# Editing a nanobody against a Bacteroidales nucleotidyltransferase domain-containing protein

Our target was a nucleotidyltransferase domain-containing protein from Bacteroidales.

Target sequence: MKYGLSDIELNKLREFYARYEDIEEVILYGSRAKGNHKPFSDVDISLVGANLTRSRLNQIAFAIDDLLLPYQFDLSIFHKLTNMELVDHIRRVGISIFCKDCSQPPA

Starting nanobody, numbered sequentially along the chain: QWQLVESGGGLVQAGGSLRLSCTASGFGKRILFMGWYRQTAGNEREWVAFIIGGDNINYADSVKGRFTISRDNAKNTVYLQMNSLKPEDTAVYYCAAFVLRPFRQSWGQGTPVTVSS

Computed backbone of the complex, before any changes:
């Protein structure tokens, strides 16, 4: 179990991300990345991909709900973020949890 | 070997201008995010200006309208044009880069800027 997620849940999510050619990398942040989450904490993730759009993000958000996992997911497109406090938080604590074409395995 | 090399710091009178540059080498096309932090003695580094992806530019409130960040993609270089400098802008300025595959961060060595009144 990592980040308060079971190995089964983590594998489900990795298989989910892999379906989307435009997701290049997924960055976990927030309390689960810091290790101080509560049982009901959101899963805060930022998606990396040059071709990701707002419309695609909405499709991914609906599709991730269909996995019927017991968590709320907070999704964003990293290069479209405008809140610099959030970007700085992701810099400080962000963990790569999926990487499509990585020279090193994600965390 | 990944490297970030800053230049352009120095001593300048209040109201003056400086242009900082930061050249990234060894990263290939994996740079997600480049920008500038600054640090004064006894304080944590604070963000100043960033380019995220290709065109998402952001500034700290304290420098808006005075500082301009830009990028030369051919040279993998970001610039910080600092105008109307104030003594409060005195700090060590650090270049930062965040890279893909996997996501991680890299820092330059810092370039000191002193603004005298």
């Amino acid at each position: 179990m990592k980040y308060g997620l079971s190995d089964i849940e983590l594998n489900k999510l990795r298989e989910f991300y892999a379906r989307y050619e435009d997701i290049e990398e997924v960055i976990l942040y927030g309390s689960r990345a810091k290790g101080n989450h509560k049982p009901f904490s959101d899963v805060d993730i930022s998606l990396v991909g040059a071709n990701l759009t707002r419309s695609r993000l909405n499709q991914i958000a609906f599709a991730i709900d269909d996995l019927l996992l017991p968590y709320q997911f907070d999704l964003s497109i990293f290069h479209k973020l405008t809140n610099m406090e959030l970007v700085d938080h992701i810099r400080r604590v962000g963990i790569s949890i999926f990487c499509k074409d990585c020279s090193q395995p994600p965390a | 070997q990944w490297q970030l090399v800053e230049s352009g710091g120095g001593l300048v009178q209040a109201g003056g201008s400086l242009r900082l540059s930061c050249t990234a080498s060894g990263f290939g096309k994996r740079i997600l995010f480049m920008g500038w932090y600054r640090q004064t003695a006894g304080n944590e580094r604070e963000w100043v200006a960033f380019i995220i992806g290709g065109d998402n530019i952001n500034y700290a409130d304290s420098v808006k309208g005075r500082f301009t960040i830009s990028r030369d993609n051919a040279k993998n270089t970001v610039y910080l044009q600092m105008n109307s400098l104030k003594p409060e802008d005195t700090a060590v300025y650090y270049c930062a880069a965040f890279v893909l595959r996997p996501f991680r961060q890299s820092w330059g060595q810092g370039t000191p800027v002193t603004v005298s009144s």

Every structure and binding effect here, however plausible, was predicted rather than measured.

## Trial 1: Phe50Asp

We began in the binder's CDR2 with Phe50Asp, and predicted affinity decreased. The phenylalanine had rested against target Met84, whereas the variant could not be placed reliably on the target. A short, charged side chain was probably a poor partner for that greasy methionine.

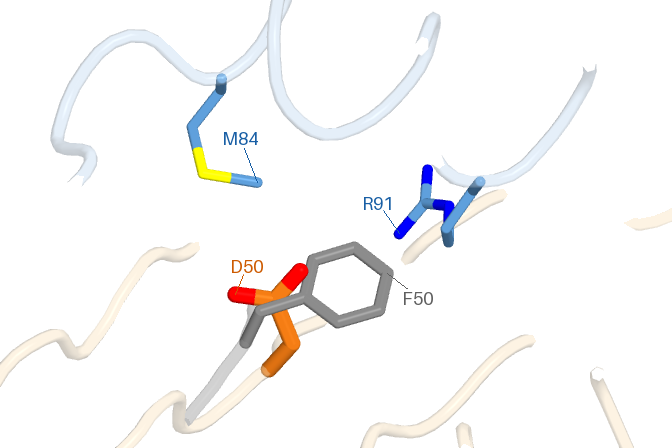
Phe50Asp near target Met84 and Arg91, with the old side chain in gray, the new one in orange and target residues in blue. Throughout, dashed lines are the polar contacts of just the one model drawn; a bond that most other predictions lack is treated as absent in the text.

## Trial 2: Arg101Lys/Arg104Thr

The CDR3 pair Arg101Lys/Arg104Thr left predicted affinity essentially unchanged. Lys101 kept the backbone hydrogen bond to target Glu25 and the contacts with target Cys99 and Cys102, but lacked arginine's salt bridge to target Glu24. Thr104 gave up a hydrogen bond to target Gln104, and binder Pro102 came away from target Cys102. Those interactions were perhaps dispensable, or their loss was offset. The parent sequence, our best design so far, stayed as it was.

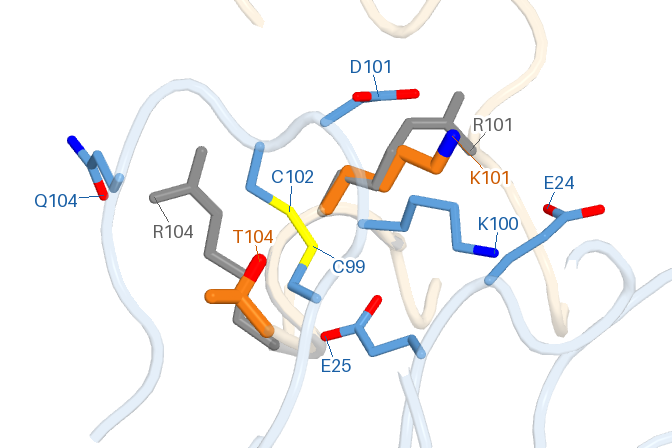
Arg101Lys/Arg104Thr with target Glu24, Glu25, Cys99, Cys102 and Gln104.

## Trial 3: Leu100Asp

With Leu100Asp, also in CDR3, predicted affinity held about level. Leucine had leaned on target Val48, while aspartate put a negative charge near target Glu24. You might have expected a penalty for trading a hydrophobic contact for repulsion, and the contacts did not explain its absence. The edit was not kept.

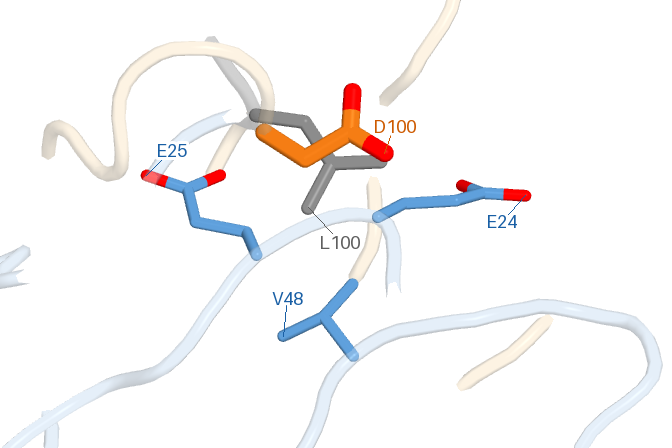
Leu100Asp beside target Glu24, Glu25 and Val48.

## Trial 4: Phe98Tyr

Phe98Tyr decreased predicted affinity. This CDR3 phenylalanine had lain against target Arg91, and with tyrosine no dependable binding arrangement emerged. The two residues differ by just a hydroxyl, so the site may have lacked either room or a hydrogen-bond partner for that group.

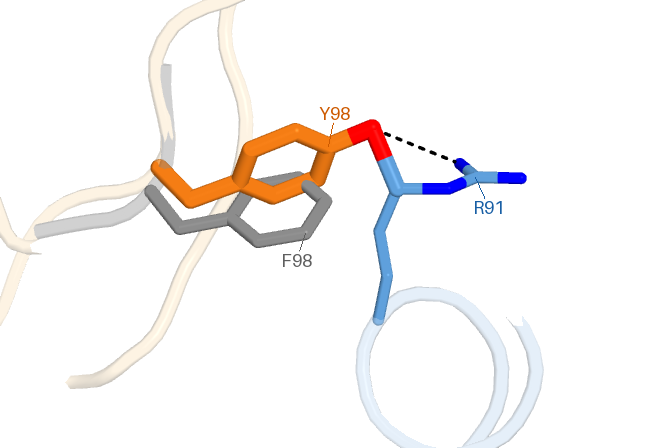
Phe98Tyr next to target Arg91.

## Trial 5: Phe103Leu

Predicted affinity increased with Phe103Leu in CDR3. Both residues made a backbone hydrogen bond to target Glu25 and touched target Ile27, but leucine exchanged the ring's contacts with target Ile90 and Gly94 for one with target Phe78. Elsewhere, binder Trp47 reached target Glu85 and Asp88, and binder Asn56 reached target Thr82, although binder Arg101 left target Cys99. The smaller hydrophobic side chain may have let the whole nanobody settle more snugly. This variant became the parent sequence.

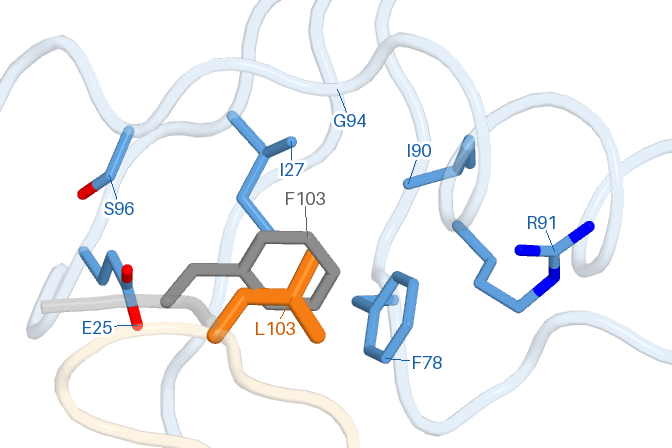
Phe103Leu among target Glu25, Ile27, Phe78, Ile90 and Gly94.

## Trial 6: Pro102Gly

Next door, Pro102Gly brought a decrease in predicted affinity. Proline had sat against target Cys102, while glycine only grazed target Glu25 and Ser96. Binder Arg101 also lost its salt bridge to target Glu24, and binder Leu100 lost target Phe78, though binder Asn56 gained a hydrogen bond to the backbone of target Leu81. Proline restricts a backbone and glycine frees it, so the loop had plausibly slackened.

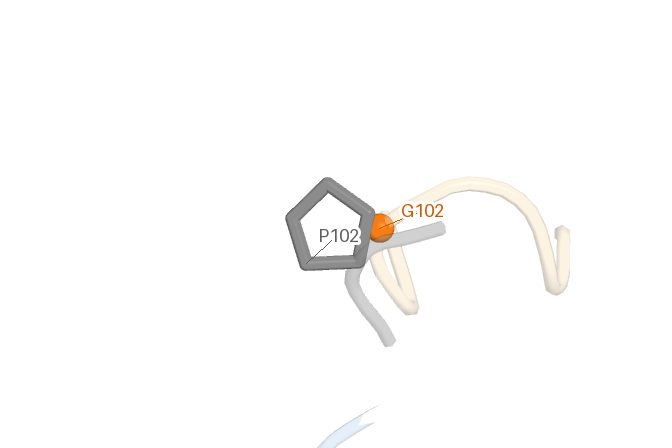
Pro102Gly, with the old binder overlaid on the new pose and no target residue near enough to draw.

## Trial 7: Leu32Thr

In CDR1, Leu32Thr decreased predicted affinity sharply. Leucine had nestled against target Phe78 and His79, and the variant yielded no trustworthy model of the complex. Threonine is shorter, more polar and branched close to the backbone, any of which could have spoiled the fit against those rings.

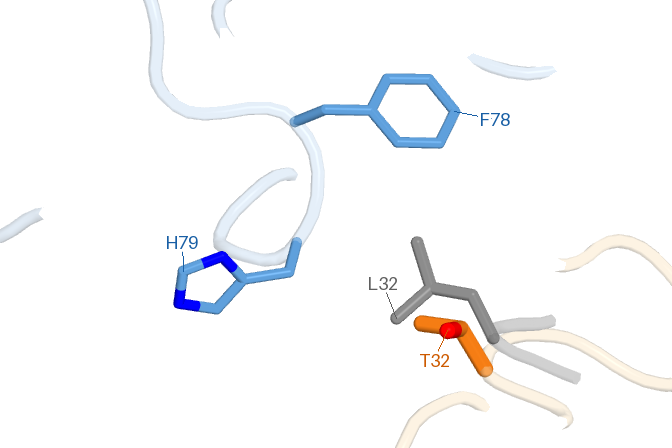
Leu32Thr by target Phe78 and His79, with the variant overlaid on the earlier design's pose.

## Trial 8: Arg101Ala

Arg101Ala lowered predicted affinity. Alanine preserved the backbone hydrogen bond to target Glu25, but lost arginine's packing and salt bridge with target Glu24 and its hydrogen bond to the backbone of target Lys100. The changes spread beyond CDR3: binder Ile52 moved from target Met84 to Phe78, His79 and Val87, while binder Trp47 and Asn56 lost target Glu85 and Thr82, respectively. We therefore could not blame the salt bridge alone.

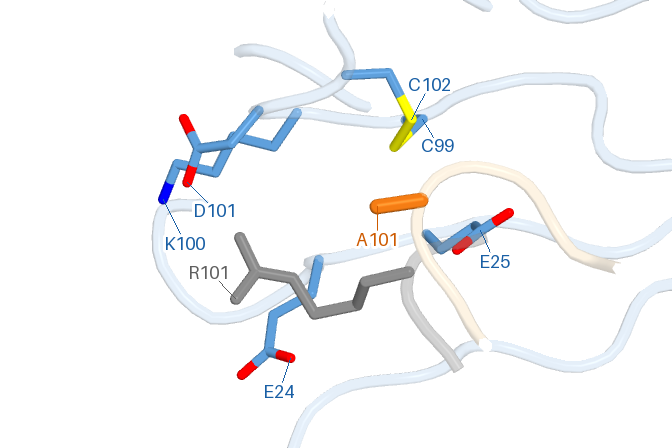
Arg101Ala with target Glu24, Glu25, Lys100 and Cys102.

## Trial 9: Leu32Ile/Arg104Ile

Leu32Ile/Arg104Ile produced a large decrease in predicted affinity. Binder Leu32 had engaged target Phe78 and His79, whereas binder Arg104 had merely brushed target Pro105. The variant had no reliable pose. Isoleucine branches near the backbone, as threonine does, which made position 32 the likelier culprit, but neither edit was tested alone.

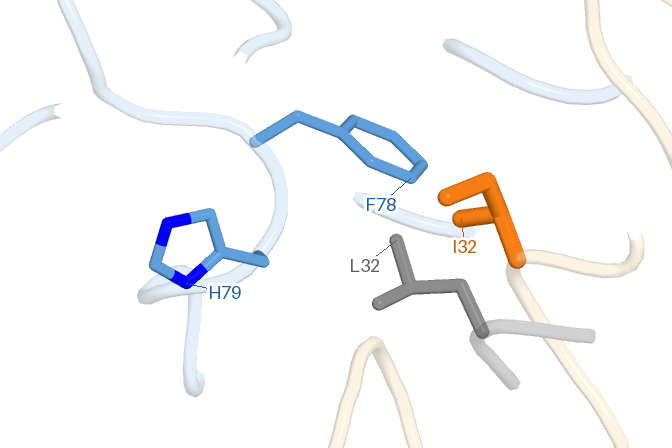
Leu32Ile beside target Phe78 and His79.

## Trial 10: Gly53Phe/Arg101Phe

When Gly53Phe/Arg101Phe put aromatic rings into CDR2 and CDR3, predicted affinity decreased. Binder Gly53 had lain at the edge of target His79 and Leu81, and binder Arg101 had made polar contacts with target Glu24, Glu25 and Lys100. Crowding or lost polar interactions could have contributed, but the variant's placement was too uncertain to tell.

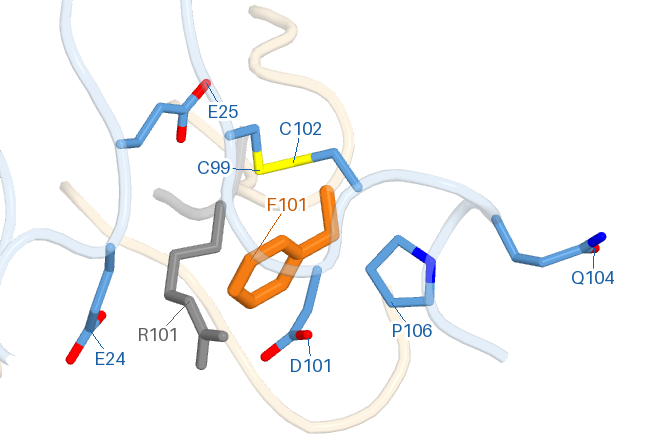
Arg101Phe near target Glu24, Glu25, Cys99 and Cys102.

## Trial 11: Gly53Ile

Predicted affinity fell with Gly53Ile. Isoleucine did make contact with target Phe78 and His79, where glycine had offered little. But binder Trp47 lost target Glu85, binder Asn56 lost target Thr82, and binder Asn58 lost its hydrogen bond to the backbone of target Met84. The added bulk seemed to buy local packing at the expense of the surrounding interface.

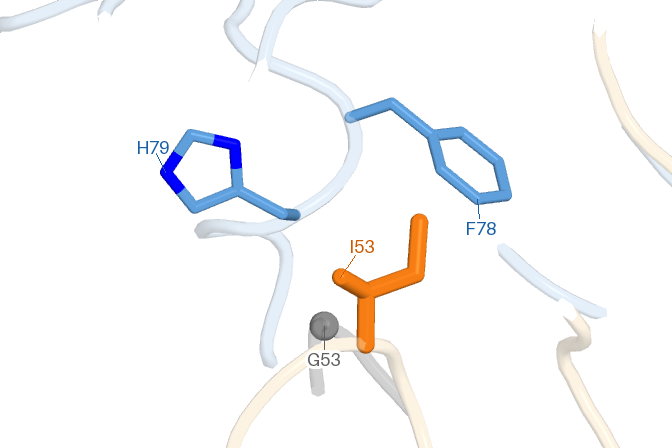
Gly53Ile by target Phe78 and His79, with the old binder overlaid on the new pose.

## Trial 12: Ile52Tyr

Ile52Tyr, one step back along CDR2, decreased predicted affinity. Isoleucine had fitted against target Thr82, Asn83 and Met84, while tyrosine only skimmed target His79, Leu81 and Thr82. Binder Asn56 again lost target Thr82, and binder Asn58 its hydrogen bond to target Met84. The long ring was probably the wrong shape for this surface.

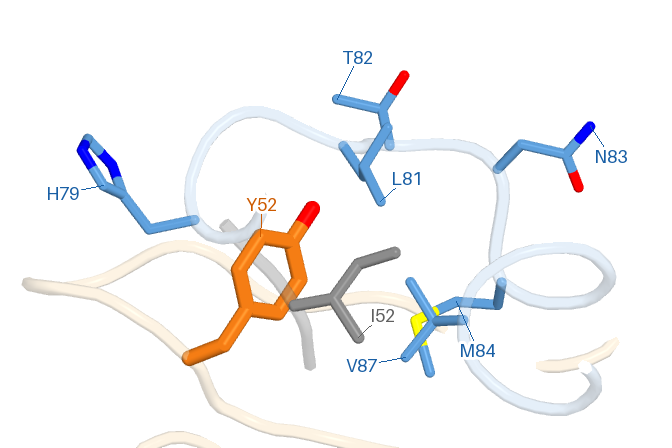
Ile52Tyr among target His79, Leu81, Thr82, Asn83 and Met84.

## Trial 13: Asn58Phe

With Asn58Phe in CDR2, predicted affinity went down. Asparagine had hydrogen-bonded to the backbone of target Thr82 and Met84. Phenylalanine touched both residues but could not supply those bonds. Binder Ile52 and Asn56 also lost target Met84 and Thr82, respectively, although binder Leu103 gained target Gly94. A bulky nonpolar ring apparently suited this stretch less well than an amide.

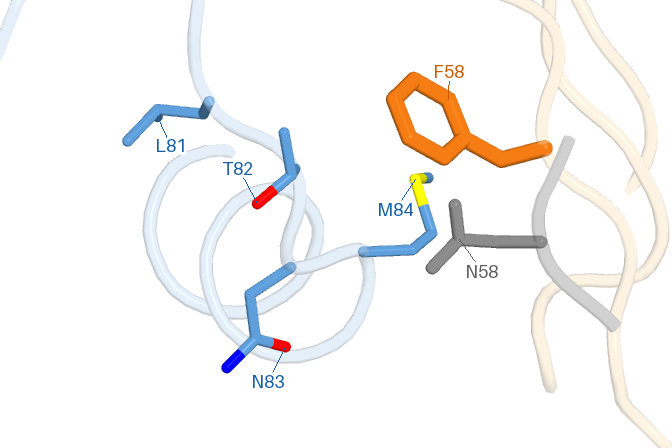
Asn58Phe alongside target Leu81 through Met84.

## Trial 14: Arg101Lys

Arg101Lys, this time alone, greatly increased predicted affinity. Arginine had made a salt bridge to target Glu24 and hydrogen bonds to target Glu25 and Lys100, yet lysine had only glancing contact with target Glu24 and Cys102. Binder Leu100 also drew back from target Val48 and Phe78. The gain lay over in CDR2, where binder Gly53 formed a backbone-to-backbone hydrogen bond with target Leu81.

Perhaps releasing CDR3 let CDR2 seat better, though the contacts did not explain so large an effect. Remember that the same edit had brought no gain in trial 2, alongside Arg104Thr and before Phe103Leu, so context apparently mattered. The parent sequence now carried Arg101Lys/Phe103Leu.

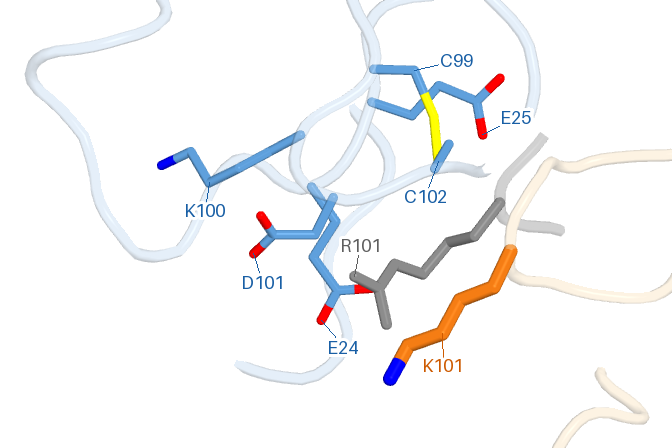
Arg101Lys with target Glu24, Glu25, Lys100 and Cys102.

## Trial 15: Pro102Gly/Gln105Glu

After the CDR3 edits Pro102Gly/Gln105Glu, predicted affinity decreased steeply. Glycine retained only a trace of proline's contact with target Cys102, while Glu105 made a salt bridge to target Arg91 in place of glutamine's hydrogen bond and packing. The nanobody shifted, and its framework Tyr37 lost packing against target Met84 and Asp88. Even with another new salt bridge, from binder Arg30 to target Glu24, charge pairing did not appear to compensate.

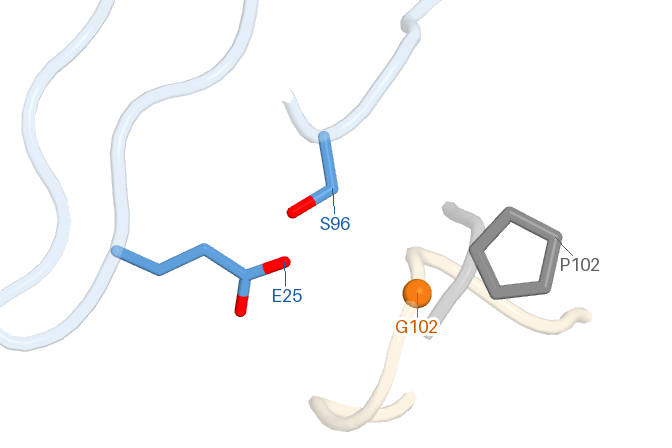
Pro102Gly near target Glu25 and Ser96, with the old binder overlaid on the new pose.

## Trial 16: Pro102Gly

Pro102Gly by itself also gave a large decrease in predicted affinity. The contact with target Cys102 faded again and the nanobody moved. Binder Leu32 traded target His79 for Val48, while binder Tyr37 and Trp47 lost target Met84 and Glu85, respectively. So glycine was enough to do the damage without Gln105Glu, supporting the idea that proline held CDR3 in shape.

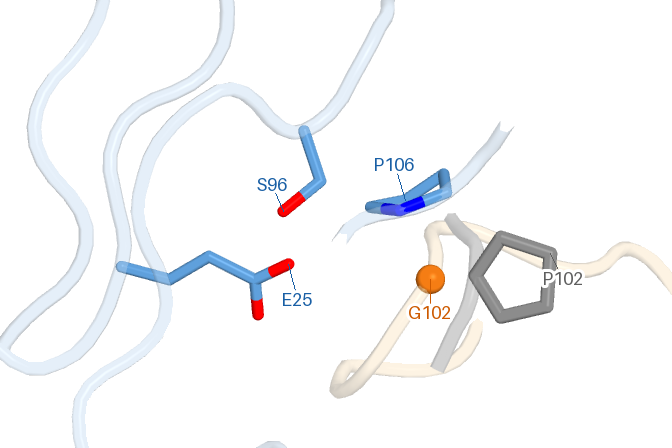
Pro102Gly near target Glu25, Ser96 and Pro106, with the old binder overlaid on the new pose.

## Trial 17: Leu103Arg

Predicted affinity dropped heavily with Leu103Arg. Leucine had occupied a hydrophobic patch formed by target Ile27, Val48 and Phe78, with a backbone hydrogen bond to target Glu25. No convincing complex was found for arginine, whose long, charged side chain would presumably be costly to bury there.

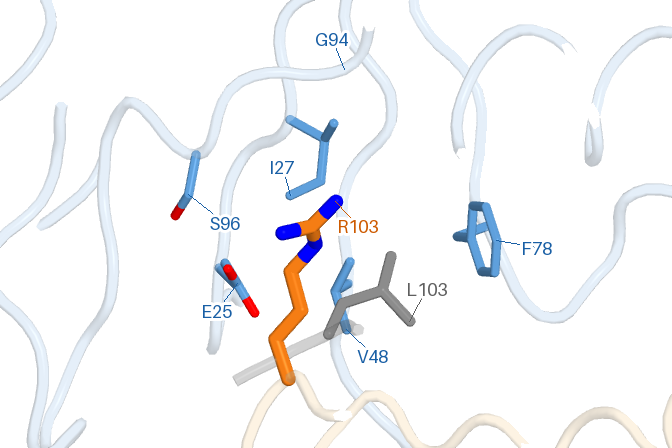
Leu103Arg among target Glu25, Ile27, Val48 and Phe78, with the variant overlaid on the earlier design's pose.

## Trial 18: Asn58Gln/Leu100Ala

Asn58Gln/Leu100Ala increased predicted affinity. Gln58 stayed against target Met84 but lacked asparagine's hydrogen bonds to the target backbone. Ala100, like the leucine before it, hardly reached target Val48. Elsewhere, binder Leu32 lost target His79, and binder Gln105 lost its hydrogen bond to target Arg91. These contacts did not account for the gain, and neither edit could be credited separately. Both entered the parent sequence.

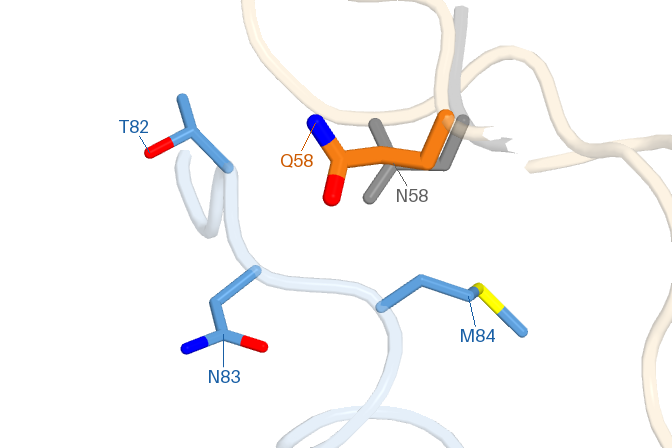
Asn58Gln beside target Thr82, Asn83 and Met84.

## Trial 19: Leu103Asn

Leu103Asn strongly decreased predicted affinity. Asparagine abandoned leucine's contacts with target Glu25, Ile27, Val48 and Phe78, instead touching target Val93 and hydrogen-bonding to the backbone of target Arg92. The nanobody repositioned, and its Trp47 lost target Glu85. As with arginine, a polar side chain seemed unsuited to the hydrophobic patch.

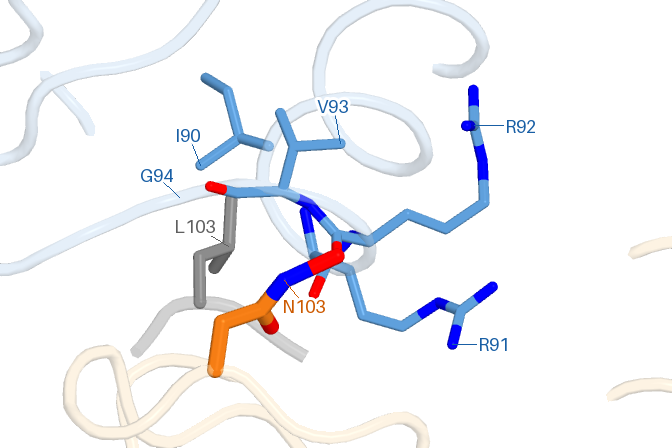
Leu103Asn alongside target Ile90 through Gly94, with the old binder overlaid on the new pose.

## The resulting design

The best design came from trial 18 and carried Asn58Gln/Leu100Ala/Arg101Lys/Phe103Leu. Its predicted affinity was far above that of the starting nanobody, and its interface was modelled with confidence.

Final sequence: QWQLVESGGGLVQAGGSLRLSCTASGFGKRILFMGWYRQTAGNEREWVAFIIGGDNIQYADSVKGRFTISRDNAKNTVYLQMNSLKPEDTAVYYCAAFVAKPLRQSWGQGTPVTVSS

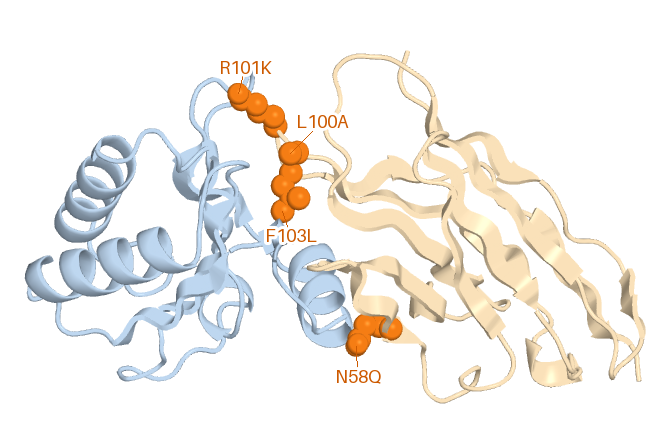
The whole final complex, with the target in pale blue, the binder in pale orange and side chains that differ from the start as orange spheres.

## What this target wanted

So what did the predictions favor? First, well-fitted hydrophobic side chains around target Phe78, supplied by binder Leu32, Phe33, Phe98 and Leu103. At position 103, leucine beat phenylalanine and far outdid arginine or asparagine.

Second, they favored a largely hydrophobic surround for target Met84, built from binder Trp47, Phe50 and Ile52. Nearby, glycine at 53 let its backbone pair with target Leu81, and amides did better than phenylalanine at 58. Binder Tyr37 hydrogen-bonded to target Asp88 and Arg91, binder Trp107 lay against that arginine, and binder Arg30 paired with target Glu24, though these three, like Phe33 and Trp47, were never edited.

Third, within CDR3 they favored proline at 102 and, in the Leu103 background, lysine at 101, while position 100 tolerated smaller residues.

The things to avoid were glycine at 102, polar side chains at 103, aspartate at 50, threonine and probably isoleucine at 32, a hydroxyl on the ring at 98, and extra bulk at 52 or 53. Across these predictions, hydrophobic fit and loop shape appeared to count for more than added salt bridges.